Target, the medium/long-chain acyl-CoA thioesterase YigI from Pseudomonadota: MNNKPDRLSLEEIQANFDKSPSISTLGLQALSLDYEAAEITVRMPLNPSLERVAGTKQFHGGPIASFVDTVGDYAIGMLLGGGVPTINIRIDYLKPAVGDALTAVARVRRTGRTVTVVDIDVMNEQDQLVAMGRGTYATLVG

Starting minibinder: SSNKVKELAKNVLQKGNILVFRRRDYYKGVYVVVVNYYEGKKVVKQEKHEFKEFDKATAFKKEVVQ

The predicted pose of the binder on its target:
């Protein structure tokens, strides 16, 4: 039997989204996780505070950046029992993000002793890629 | 009654304690349909199904809630 940190359940991740002052403004819904693939899927429903222009149903780039950072962080955090600090995040905005919700999928690409790299894809309701990101996170071990 | 199918988004349907969503996996080049079963707000079971074709993934998503 292997010793490992207490992993976060989907419900614990949702609770963390809800209690964080900043993250809670995004209204995130943790949808699925896969510990073996180091993958998490999160939904961001549209609300008026996230719109680029009122009534257009187009997400502003700021919330999308926060979404990418958060979901990338929790692809690691679900394995380690909590979120880790962001070192760097890069985002390519590929098309206008229009719709009632966005879906982000984050998957760990490389785990080092002190640094972990995560890829994040953001899709609209038609499964079209509207943004993609890469996050580098501090995963220092004691 | 809450037996009606709710379309939360074009890729997300809900009926009762079941939520089903479709997403693209751009790394694998497939569509993934995930089915969540809830007790209250807690996910008690989760299924993951892969499809090469959009139409088959969409049909499966709809069948889950029929």

The site spans target strands bearing Leu31, Glu39, Thr41, Arg43, Val105 and Arg107, the loop from Glu125 to Leu129, and helical Leu10 and Glu11. All structures are computed rather than measured, and each verdict on binding is a prediction from a modeled interface score.

Trial 1 is N11R, in a binder loop where Asn11 rests against target Glu125. The variant is inferior to the starting design by the score. Arginine adds hydrogen bonds to target Thr103 and the Asn124 backbone, plus a salt bridge to Asp127, so the contacts do not explain the decline.

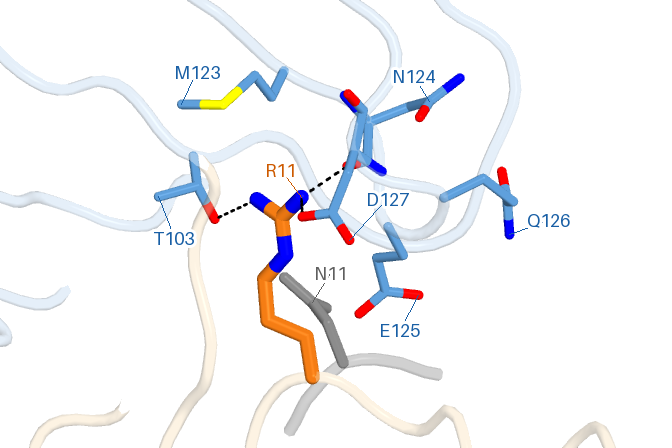
N11R near target Thr103, Glu125 and Asp127, with the old side chain gray, the new one orange and target residues blue. Here and below, any dashes link polar atoms that lie close in one sampled model; the description keeps to bonds found in a majority of the models.

Trial 2, F21I, replaces a strand phenylalanine lying against target Leu31, Ser32 and Thr41. The score is essentially unchanged. Isoleucine reaches only Leu31, but binder Asn11 gains a hydrogen bond to target Thr103 and binder Arg23 settles against Thr41, perhaps compensating. Phe21 stays.

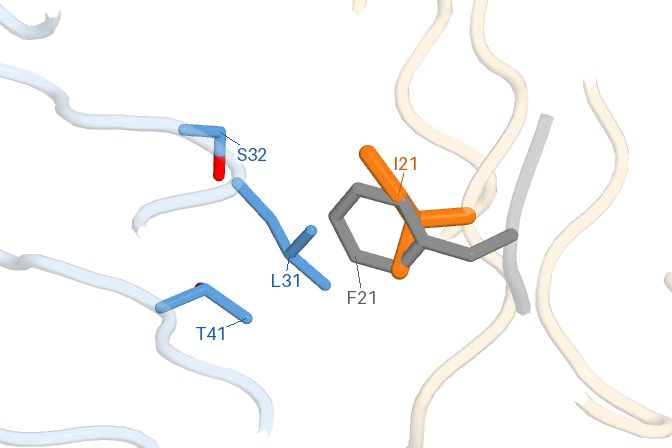
F21I with target Leu31, Ser32 and Thr41.

In trial 3, V43F changes a strand valine that contacts target Leu10. By the score, the result is inferior. Phenylalanine keeps that contact and its backbone hydrogen-bonds to target Glu11, so no lost contact accounts for the drop; the ring may be too bulky here.

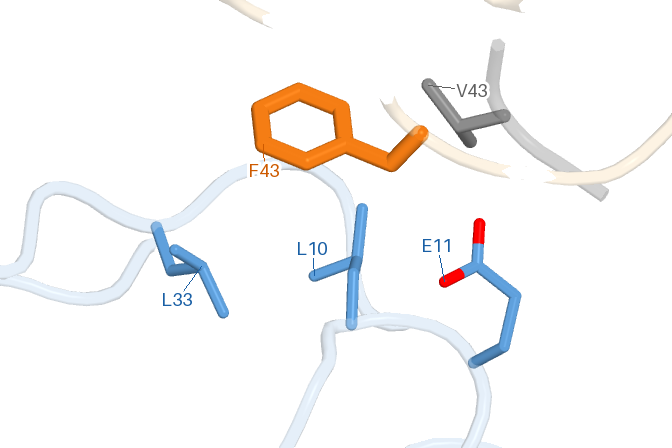
V43F with target Leu10, Glu11 and Leu33.

Trial 4 makes R24E, where the binder's strand arginine leans on target Asp127 and bonds to it through its backbone. This is far inferior by the score, and no reliable bound arrangement emerges. A carboxylate beside Asp127 would probably be repelled.

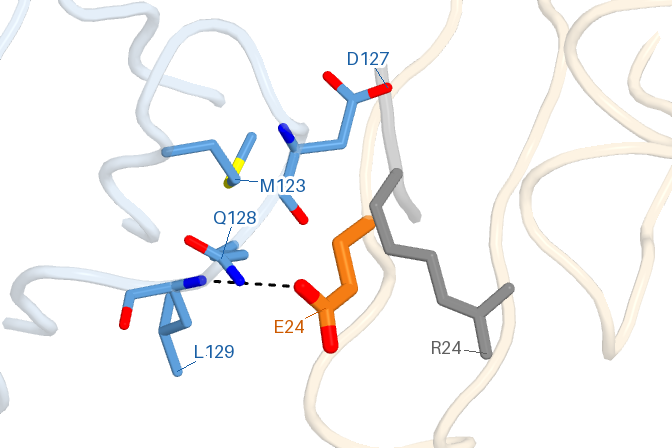
R24E with target Met123, Asp127 and Leu129.

Trial 5, K42R, alters a strand lysine that only grazes target Glu11. The score finds the two designs comparable. Arginine sits more fully against Glu11 with the same charge, which apparently matters little, and Lys42 is retained.

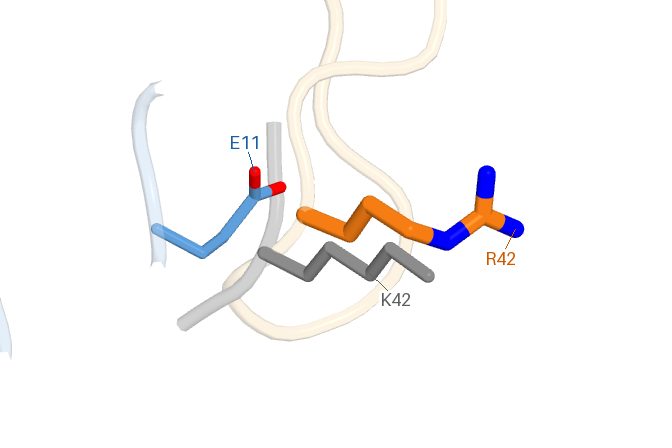
K42R beside target Glu11.

Trial 6 is R23N. On its strand, binder Arg23 forms a salt bridge with target Glu39, hydrogen-bonds to Thr41 and lies against Val105. The score rates the variant far inferior, and its placement on the target is uncertain. Short, neutral asparagine likely lacks both the reach and the charge for Glu39.

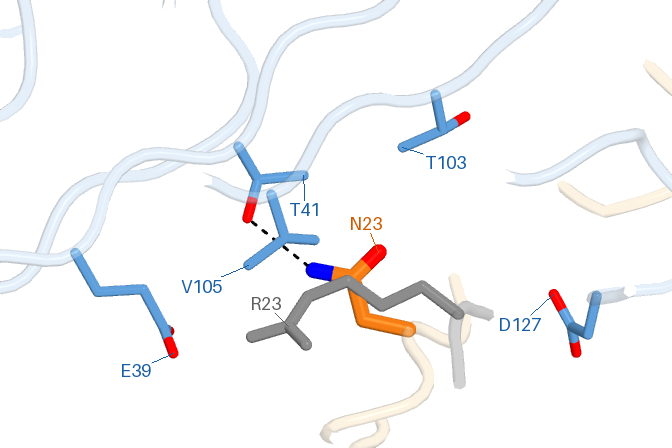
R23N with target Glu39, Thr41 and Val105.

In trial 7, Q46K replaces a strand glutamine that hydrogen-bonds to the backbone of target Leu31 and touches Ser32. The variant is superior by the score and becomes the best design so far. Lysine bonds to the backbone of target Leu33 instead. Binder Asn11 gains a hydrogen bond to target Thr103 and binder Phe54 meets Gln126, while binder Lys48 loses its salt bridges to Asp34 and Glu39. The benefit may come from this wider resettling.

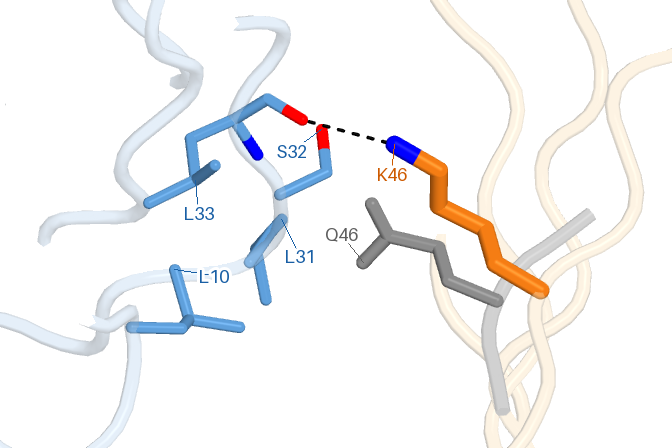
Q46K with target Leu31, Ser32 and Leu33.

Trial 8 builds on that design with R24K, where the arginine rests on target Asp127. It proves superior by the score and is carried forward. Lysine makes the same contact, leaving its advantage unexplained. Set beside glutamate, both basic residues suggest that positive charge suits this acidic neighbor.

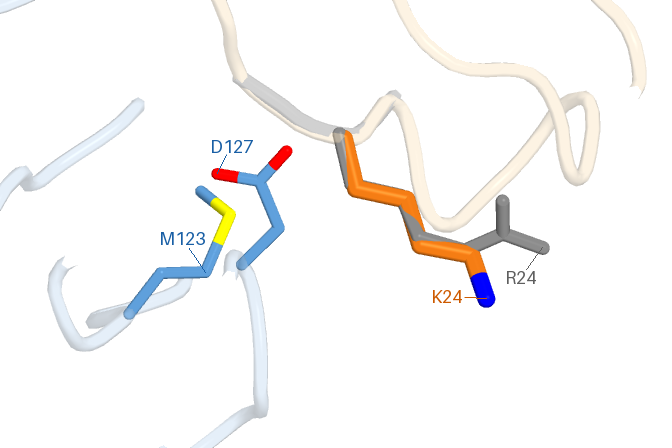
R24K with target Met123 and Asp127.

Trial 9, L8K, changes a strand leucine whose backbone hydrogen-bonds to target Arg43. The score places it as inferior to the best design so far. Lys8 has no lasting target contact, and binder Ala9 and Lys10 lose interactions with target Glu125, though binder Lys48 regains Asp34. A positive charge near target Arg43 may displace this stretch.

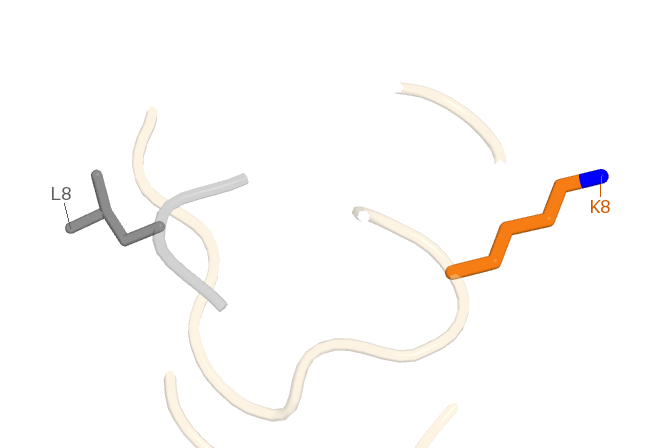
L8K, with the old binder overlaid on the new pose and no target residue near enough to draw.

Trial 10 is F54G, in the binder's helix, where the ring contacts target Gln126. The outcome is far inferior by the score. Glycine makes no stable contact, and binder Asn11 loses its bond to target Thr103, although binder Arg23, Lys24 and Lys48 gain polar interactions. Removing the ring probably costs packing, and glycine may also loosen the helix.

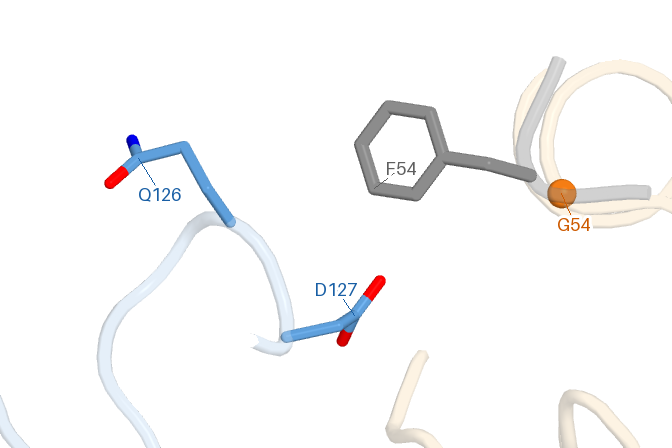
F54G with target Gln126 and Asp127.

In trial 11, Y27S shortens a loop tyrosine that lies against target Arg109 and hydrogen-bonds to it. The score is about level. Serine bonds to target Arg107 instead and binder Arg23 regains its bond to Thr41, plausibly an even trade. Tyr27 remains.

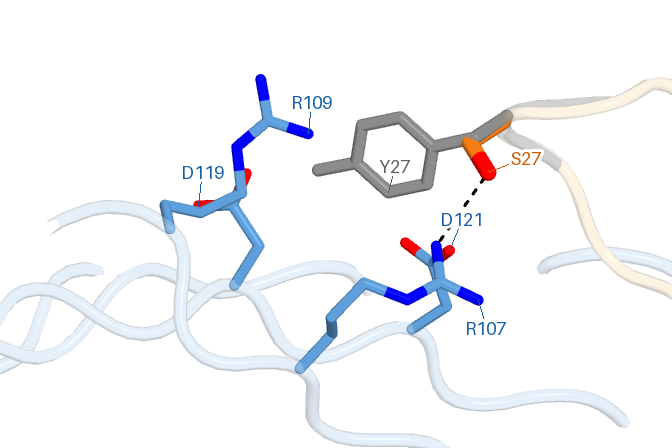
Y27S with target Arg107 and Arg109.

Trial 12 makes N11T, with binder Asn11 now hydrogen-bonded to target Thr103 and touching Glu125. By the score, threonine is far inferior. It keeps Glu125 but loses Thr103, and binder Ala9 slips off Glu125. Since arginine reached Thr103 and also fell short, asparagine's size and fit in the loop may matter alongside that bond.

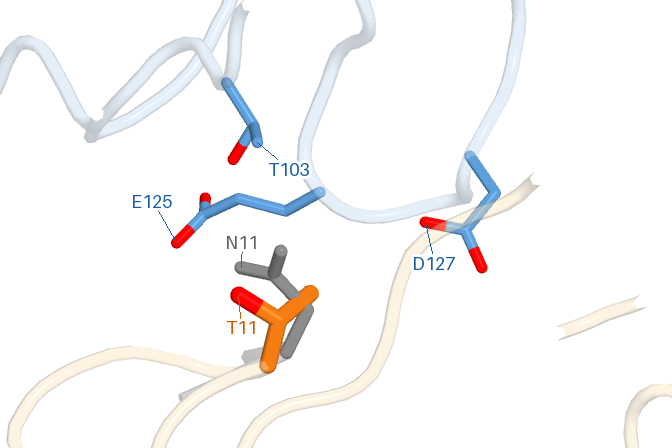
N11T with target Thr103, Glu125 and Asp127.

Trial 13, V43R, replaces a binder valine that at this stage just brushes target Leu10. The substitution is inferior by the score. Arginine packs against Leu10, hydrogen-bonds to target Ser32 and makes a backbone bond to Glu11. As with phenylalanine, added contacts bring no benefit, perhaps because compact valine better suits the binder's strand.

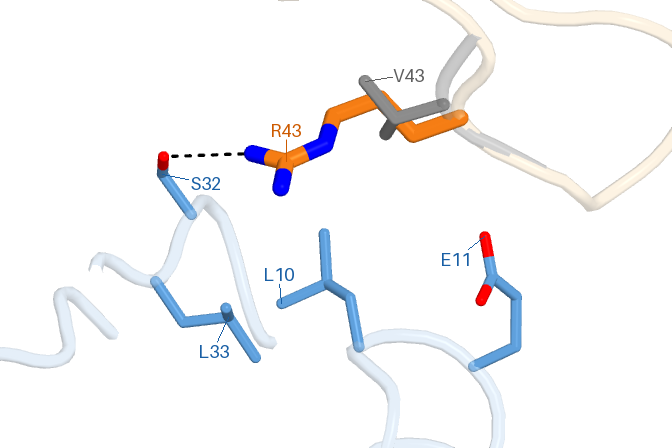
V43R with target Leu10, Glu11 and Ser32.

Trial 14 is K10G, at a loop lysine that rests on target Glu125 and bonds to it through its backbone. The score marks the variant inferior. The backbone bond survives but the packing goes, so the side chain probably helps, either by contact or by limiting the loop's flexibility.

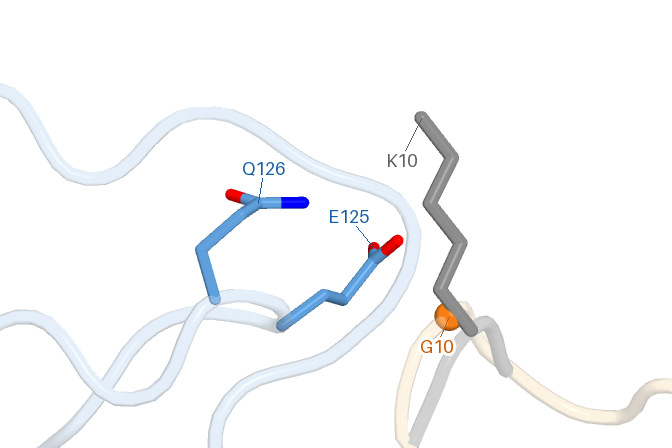
K10G with target Glu125 and Gln126.

In trial 15, R23E replaces the binder arginine that pairs with target Glu39 and lies against Val105. It comes out far inferior by the score, without a trustworthy docked structure. Glutamate would face a like charge, and this result and the asparagine one both point to a need for a long, positive side chain.

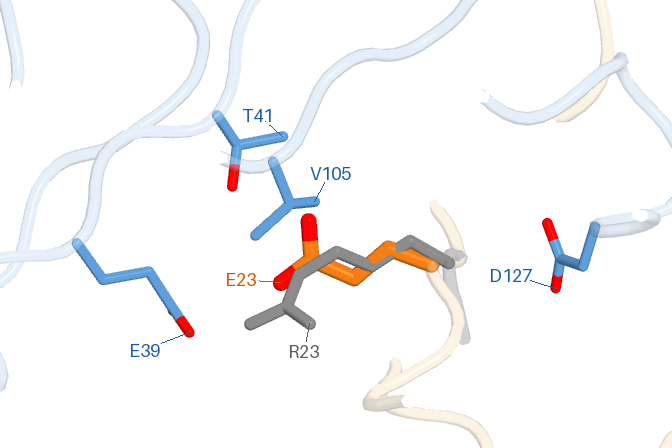
R23E, overlaid on the earlier design's pose, with target Glu39, Thr41 and Val105.

Trial 16, K41R, changes a binder loop lysine in marginal contact with target Glu11. The variant is inferior by the score. Arginine's contact is just as faint, and the interface offers no explanation.

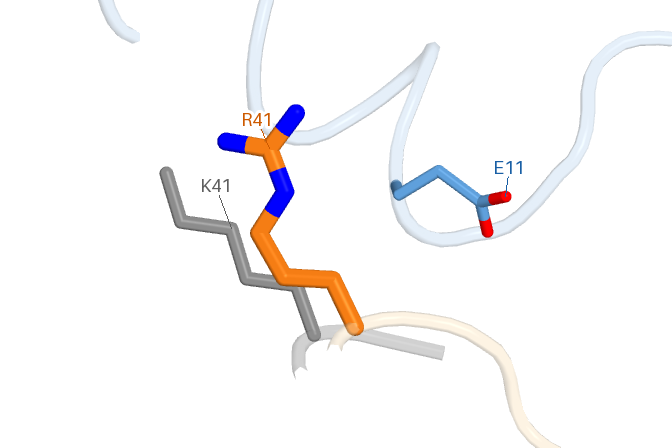
K41R beside target Glu11.

Trial 17 is A9S, at a strand alanine that touches target Glu125. Serine is superior by the score and is kept. It preserves that contact and adds a hydrogen bond to target Arg43, suggesting that a small hydroxyl can engage the arginine without crowding the site.

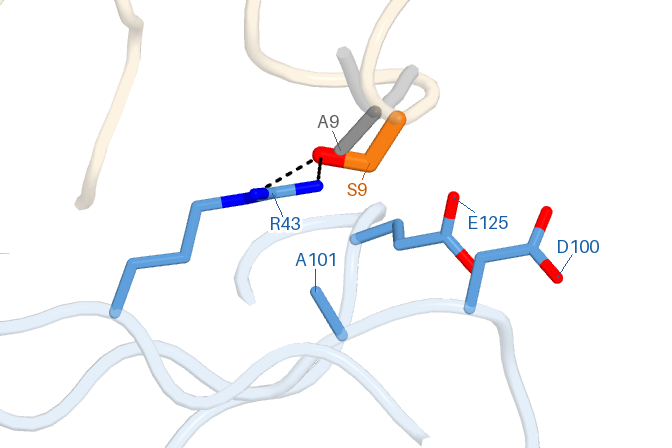
A9S with target Arg43 and Glu125.

The best design overall carries A9S/R24K/Q46K. It is far superior to the start by the score, and its interface is predicted with confidence.

Final sequence: SSNKVKELSKNVLQKGNILVFRRKDYYKGVYVVVVNYYEGKKVVKKEKHEFKEFDKATAFKKEVVQ

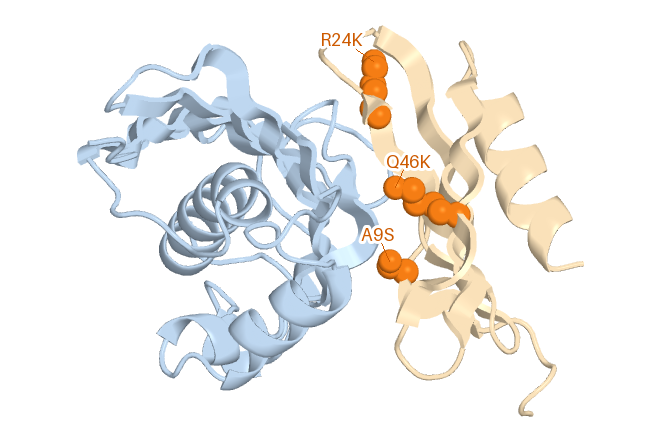
The final complex, with the target pale blue, the binder pale orange and side chains that differ from the start as orange spheres.

Against this target, the predictions favor positive side chains facing its acidic residues: binder Arg23 at Glu39, and Lys24 at Asp127. Around target Arg43, Thr103 and Glu125, they favor binder Leu8, a small hydroxyl at Ser9, Lys10 rather than glycine, and Asn11. They also favor binder Lys46 reaching the target's Leu33 backbone, the Phe54 ring against Gln126, and compact Val43 near the target's helix. Binder Arg22, paired with target Asp127, and Tyr26, lying on Met123 and Leu129, also line the modeled interface, though neither is varied.

Binder positions 21, 27 and 42 tolerate the substitutions tried. The predictions disfavor acids at binder positions 23 and 24, asparagine at 23, glycine at 10 or 54, lysine at 8, threonine or arginine at 11, arginine at 41, and large side chains at 43, even when those add contacts.